# Substitutions in a nanobody designed against a Burkholderiaceae DUF4238 domain-containing protein

Target sequence: MEFKKHVPEPVQPGNPHKLVRKQHVFPHASIKRFYGSNGTVAVAFTHENRIVHRLHGNHDLFCANRVWDQRAESGYMAQIEREFQFLAGRILQNDRTWWALGHTVIGAFYALWHQRAHYAANPVPPAELKAVSPGSGLTIDEKERLESHHALYVDEACRIPSRQMTGMRIQRAIDSTLHQLRDVRWFICHAAAGTGEFLVPDRPSTLHIPLSPTVTLLGNMELPYADAATIRLLNLTSIAGSRRFAFARDLATCFPR

Starting nanobody, numbered sequentially along the chain: QVQLQESGGGSVQAGGSLRLSCVASGSSLDILEMDWYRQAPGKQRELVAGILGGFLPDYGDFVKGRFTISRDNAKNTVYLQMDSLKPEDTAVYYCAAIAADRNLRLFLYWGHGTQVTVSS

Structure prediction before any mutation:
Amino acid sequence: MEFKKHVPEPVQPGNPHKLVRKQHVFPHASIKRFYGSNGTVAVAFTHENRIVHRLHGNHDLFCANRVWDQRAESGYMAQIEREFQFLAGRILQNDRTWWALGHTVIGAFYALWHQRAHYAANPVPPAELKAVSPGSGLTIDEKERLESHHALYVDEACRIPSRQMTGMRIQRAIDSTLHQLRDVRWFICHAAAGTGEFLVPDRPSTLHIPLSPTVTLLGNMELPYADAATIRLLNLTSIAGSRRFAFARDLATCFPR
Amino acid sequence: QVQLQESGGGSVQAGGSLRLSCVASGSSLDILEMDWYRQAPGKQRELVAGILGGFLPDYGDFVKGRFTISRDNAKNTVYLQMDSLKPEDTAVYYCAAIAADRNLRLFLYWGHGTQVTVSS
């Protein structure tokens, strides 16, 4: 079921310019690390007291639908994600050679996730350009071609489209968030053997980035191993900060006593 | 500040049933989890049933399918349906809640308890 209020501008039939339509808020590559059997994760709707569901990581629940433009999605956001996923792979292999730049890469990913979660729910309206000549009437194909090359355009009503405004706003918000996080140090935390697992909220609310069911990143908290009580507290805090849902490999392991 | 009000306790013969209720009320705290504990005279307090993270029922080993926990989100109420009651179920039953404030700090609250007495 799709829970979005925003109705996206459709792409042309056949999507000839290969625009990304399903825009993961938390990256699909990160969700995959929480797959259980059948390539699914367990999902709970945190404020509706709903039955737990098993959903595939490409389900629309995890995605914004053309809320920001291709320049953002395939440009600066993709670069932040690539750097983070490389670092996450090194962390999960216990490779510490990366650590010199780790805080910057992790902070940028946190900022990206935070801003995507916010703006997926709050797209920026189109911006009207006053005292500017209307641009030529671009066809839908021309608009999509420009977007596929990460170009910006003004529409027939002399407006900057919502997707472009949102993409630009997220980029500036990431810079602002990085400044706020400039003194944060990130630490790797493992679930102690046999104790429990970490869940992932639909938005970050504390300095906590789950990497896998048993490995997480904690900002300004040096805790190499979490016991059952700590895992429970981290997960309850994530649920409290969530907007709509949280997911895990297995929610039954996320609240150890 | 959260306040928990238990109700539904009382006396019943062995094999009978009771339904406990716990209503949470109070400030703007977010109720994340509500559980039932019990304490018999001379014994330590023990978990009877909880809803893990607000989603998944969990039961003490002694329950063995006799009790069912449920929640009504609209009323901020948790219920404990107790069937096939035994004299050893005689105890004070306490509601507990974990709540978060606006800064996502977690707090544990306890109710005053409700007496359940099962006569043979």

All structures and outcomes were computed, and none was measured in the laboratory.

## Round 1: G54N

G54, in the nanobody's CDR2, only grazed target N49. The G54N mutant was predicted to bind less avidly than the reference (the best design so far, here the starting one) and was dropped. It could not be placed reliably on the target, leaving the cause unclear.

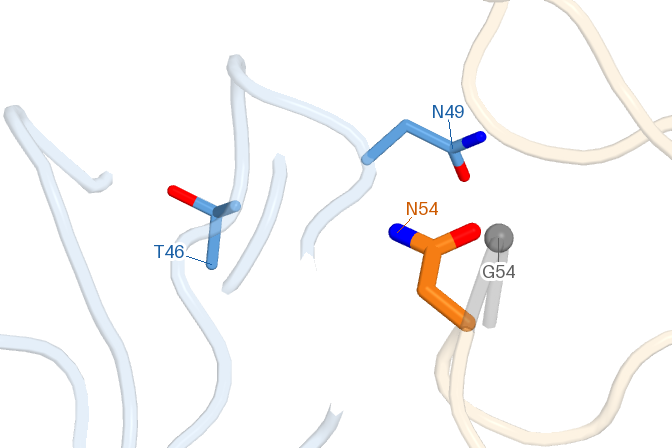
G54N overlaid on the reference pose near target T46 and N49, with the old side chain gray, the new one orange and target residues blue. Each close-up shows one of several predicted models, with close polar atoms joined by dashes; the discussion ignores those that don't recur across predictions.

## Round 2: D35S/F55Y/L104E

D35 (CDR1) formed a salt bridge with target R257, F55 (CDR2) lay against target A44, T46, I239 and F255, and L104 (CDR3) against target S205, A240 and G241. The variant's modelled interaction lost strength, and the reference stood. No dependable pose emerged; the lost charge pair or the polar groups added at largely nonpolar contacts could each have been responsible.

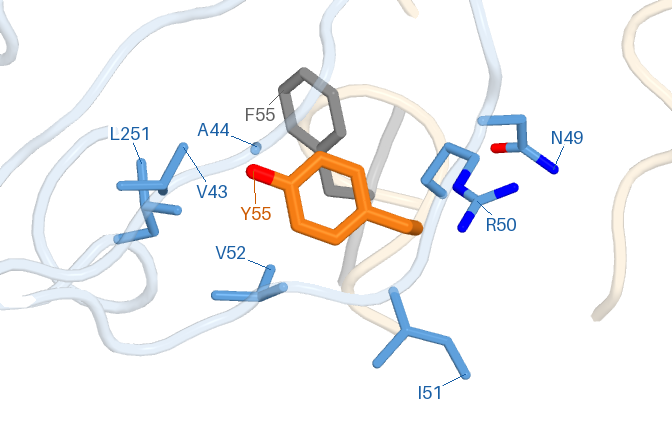
F55Y overlaid on the reference pose near target A44, V52 and L251.

## Round 3: D30R/G54N/D58T

D30 (CDR1) brushed target A240, G54 grazed target N49, and D58 (CDR2) formed a salt bridge with target R257. Together, the substitutions appeared to favor predicted binding, and the variant became the reference.

R30 hydrogen-bonded to target H47 and to the target backbone at T46, I239 and A240. N54 hydrogen-bonded to target N49, while T58 gave up the salt bridge. Arginine's reach and hydrogen-bond donors plausibly suited the backbone carbonyls, but its contribution was not isolated. G54N, unfavorable alone, was either outweighed or helped by its partners.

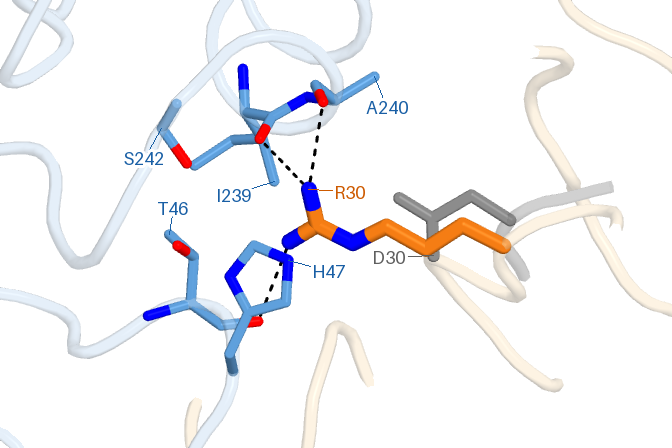
D30R near target T46, H47, I239 and A240.

## Round 4: L106H

L106 (CDR3) rested on target L233 and L236. The computation suggested that L106H may well bind far less tightly than the reference, and it was discarded. Its placement was uncertain, but a polar imidazole probably suited these helical leucines poorly.

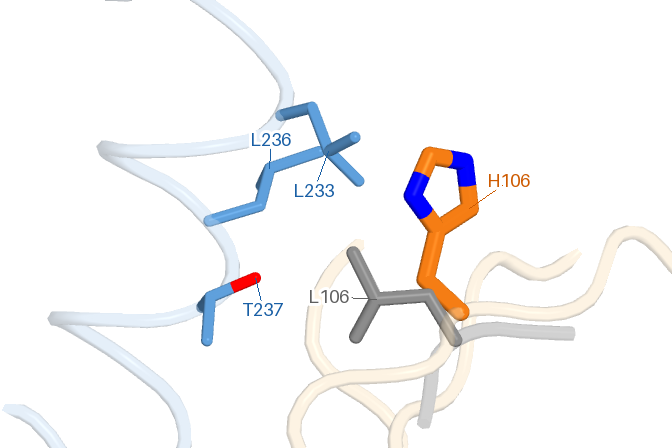
L106H overlaid on the reference pose near target L233, L236 and T237.

## Round 5: F55I

F55 now contacted target A44 and V52. Carrying F55I, the nanobody was predicted to be a weaker binder, so phenylalanine stayed. I55 reached only target A44, and binder L104 lost contact with target T237. The smaller, branched side chain probably covered less surface than the ring.

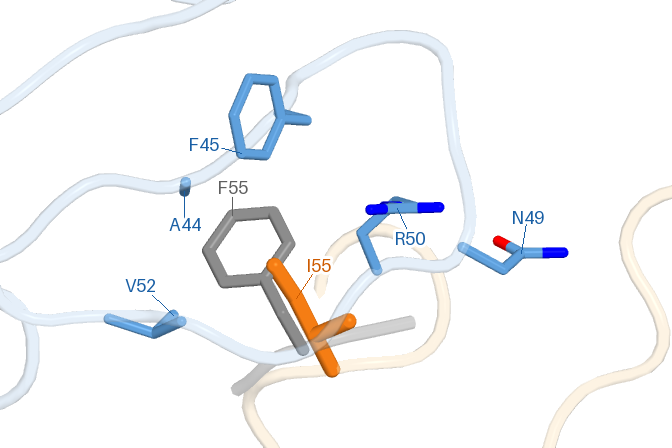
F55I near target A44, F45 and V52.

## Round 6: R30L/E33Y

R30 hydrogen-bonded to target H47 and the nearby backbone, while E33 (CDR1) formed salt bridges with target R232 and R257. The mutant was expected to bind far less avidly than the reference and was set aside. No credible complex was obtained. Leucine's side chain cannot hydrogen-bond and tyrosine lacks glutamate's charge, so either could have been costly.

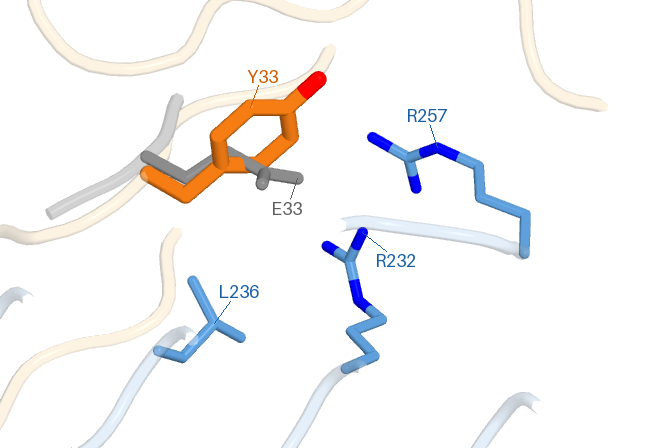
E33Y overlaid on the reference pose near target R232, L236 and R257.

## Round 7: E33Y/L52T

E33 paired with the same target arginines, and L52 (CDR2) leaned on target F255. The predicted interaction lost much of its strength, leaving the reference unchanged. The pose was again unresolved. Recurrence of E33Y pointed to the lost salt bridges, although the smaller, more polar threonine may also have mattered.

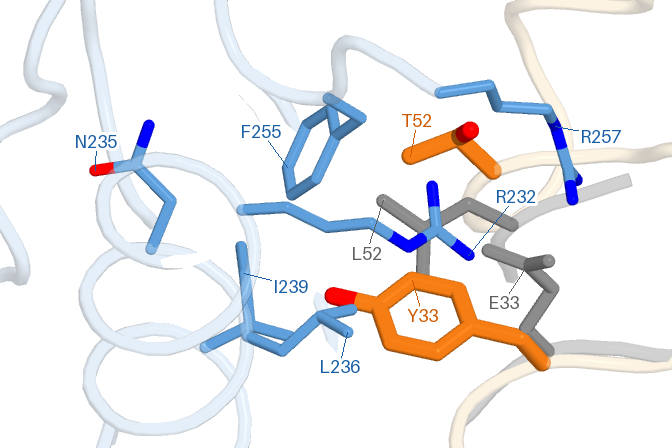
E33Y/L52T overlaid on the reference pose near target R232, F255 and R257.

## Round 8: P57T/I98V

P57 (CDR2) had no persistent target contact, and I98 (CDR3) only skimmed target R232 and L236. Jointly, the substitutions appeared to favor binding in the prediction, and both entered the reference. T57 remained out of steady contact and V98 skimmed only target L236, but binder L52 gained contact with that leucine. The loops may have settled differently, though neither substitution's own contacts explained the gain.

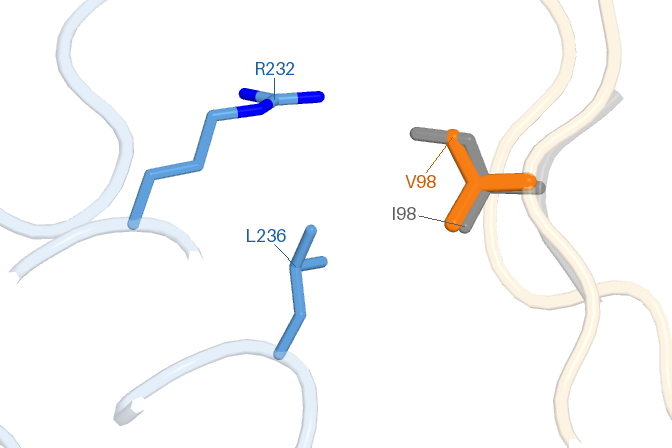
I98V near target R232 and L236.

## Round 9: N54S

In the current reference, N54 lay against target N49 and hydrogen-bonded to the backbone of target E48. By prediction, N54S may well bind more tightly, and it became the reference. S54 kept both interactions and added a hydrogen bond to the backbone of target R50, although binder L104 left target S205. The compact hydroxyl probably fitted this target loop better than the longer amide.

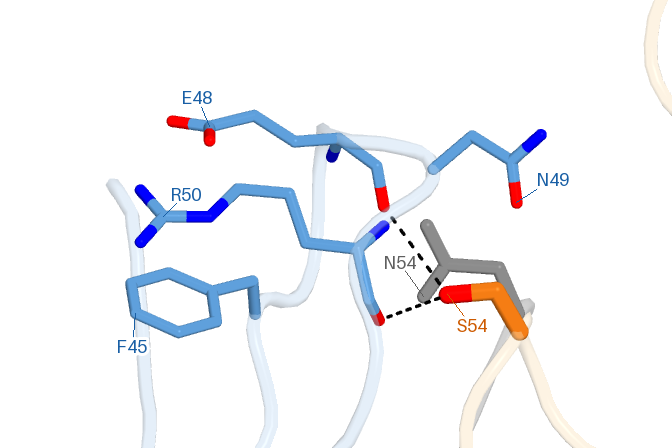
N54S near target E48, N49 and R50.

## Round 10: R30P/L52P/F55L

R30 hydrogen-bonded to target H47 and the T46 backbone, L52 contacted target L236 and F255, and F55 met target A44 and F255. Carrying these substitutions, the nanobody was probably a far weaker binder in the model, and none was kept. Its position could not be established. The prolines may have distorted the loops, while arginine's donors and the aromatic ring were also lost.

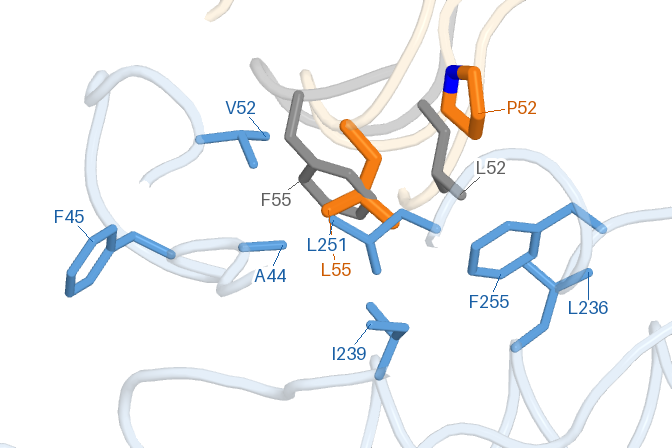
L52P and F55L overlaid on the reference pose near target A44, L236 and F255.

## Round 11: L52E/L106V

L52 sat against target L236 and F255, and L106 against target L233 and L236. The mutant was predicted to bind far less avidly than the reference and was rejected. No trustworthy pose was found. Burying a carboxylate in this hydrophobic patch would be expensive, and valine may have been too short.

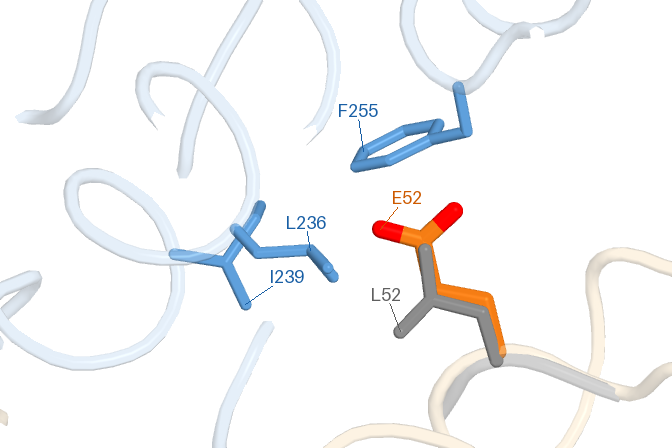
L52E overlaid on the reference pose near target L236, I239 and F255.

## Round 12: E33S/L56M

E33 bridged target R232 and R257, while L56 (CDR2) rested on target F255. The computed interaction lost considerable strength, and the reference was retained. The binding mode was uncertain. As with E33Y, removal of the negative charge was a likely cause, but methionine's effect could not be separated.

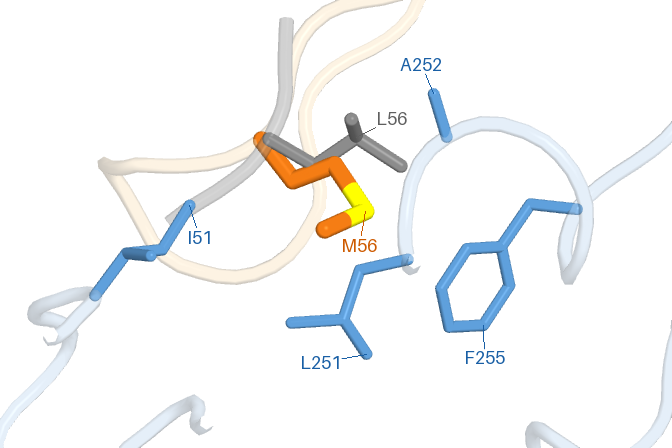
L56M near target L251, A252 and F255.

## Round 13: S54N/D101G/R105K

S54 hydrogen-bonded to the target backbone at E48 and R50, whereas D101 and R105 (CDR3) made no lasting target contact. Together, the substitutions appeared to disfavor predicted binding strongly and were not adopted. N54 exchanged those backbone bonds for one to target N49, while G101 and K105 also lacked steady contacts. This agreed with round 9, although altered CDR3 conformation may have contributed.

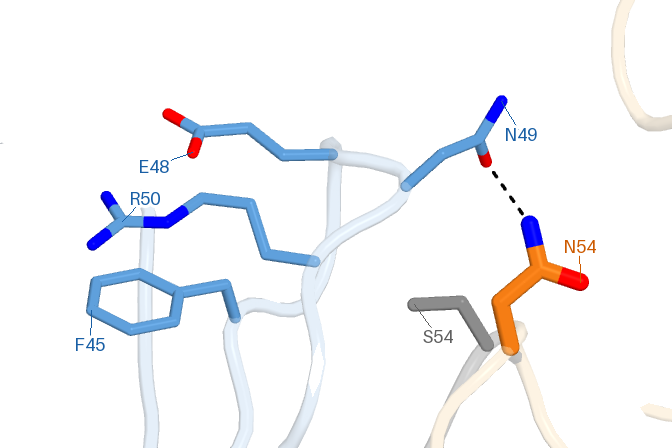
S54N near target E48, N49 and R50.

## Round 14: L56I

L56 contacted target F255. Taken alone, L56I may well bind far less tightly than the reference, according to the prediction, so leucine was retained. I56 kept that contact and added target L251, and binder S54 and N73 gained hydrogen bonds to target N49. However, S54 lost its bonds to the target backbone, and binder F55 left target F255. Branching nearer the backbone probably shifted CDR2 at its neighbors' expense.

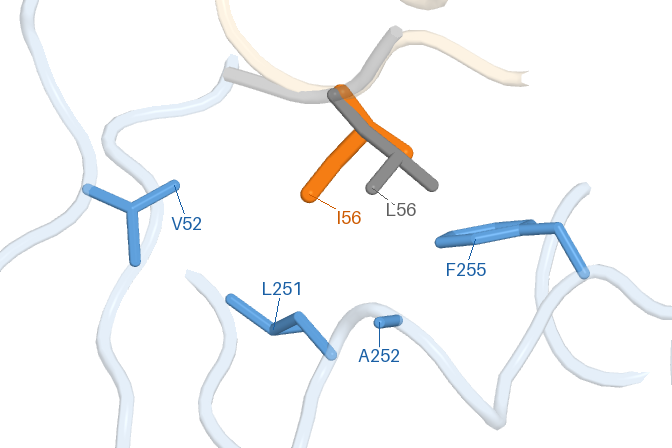
L56I near target V52, L251 and F255.

## The final design and the target's preferences

The best design, from round 9, carried D30R/G54S/P57T/D58T/I98V. It had a confidently modelled interface and was predicted to bind far better than the starting nanobody.

Final sequence: QVQLQESGGGSVQAGGSLRLSCVASGSSLRILEMDWYRQAPGKQRELVAGILGSFLTTYGDFVKGRFTISRDNAKNTVYLQMDSLKPEDTAVYYCAAVAADRNLRLFLYWGHGTQVTVSS

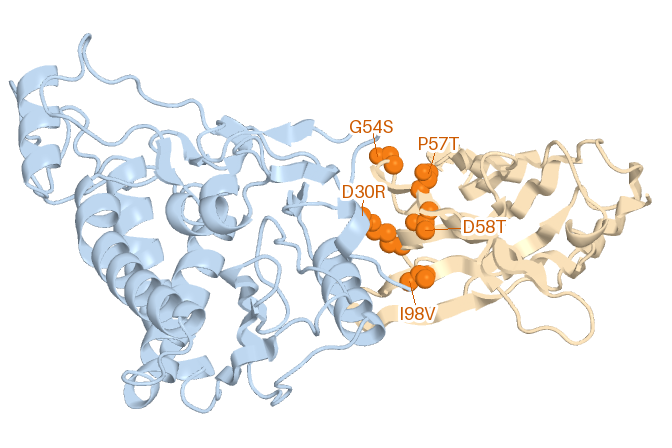
The final complex, with the target pale blue, the nanobody pale orange and side chains differing from the start as orange spheres.

The predictions favored acidic side chains facing the target's arginines: binder E33 for R232 and R257, and binder D35 for R257, which framework Y37 and L47 also contacted. The salt bridge from binder position 58 could be spared, at least alongside D30R/G54N.

The target's T46–R50 loop appeared to want hydrogen-bond donors, with arginine at binder position 30 and serine rather than asparagine at 54. Its nonpolar surface suited leucines at binder positions 52, 56 and 106, covering target L233, L236 and F255, and phenylalanine at 55, against target A44 and F255. Binder L32 and L104 covered target A240.

Isolated substitutions argued against histidine at binder position 106 and isoleucine at 55 or 56. Less directly, the combined variants argued against removing the charge at 33, placing polar or charged groups at hydrophobic contacts, and introducing proline at 30 or 52.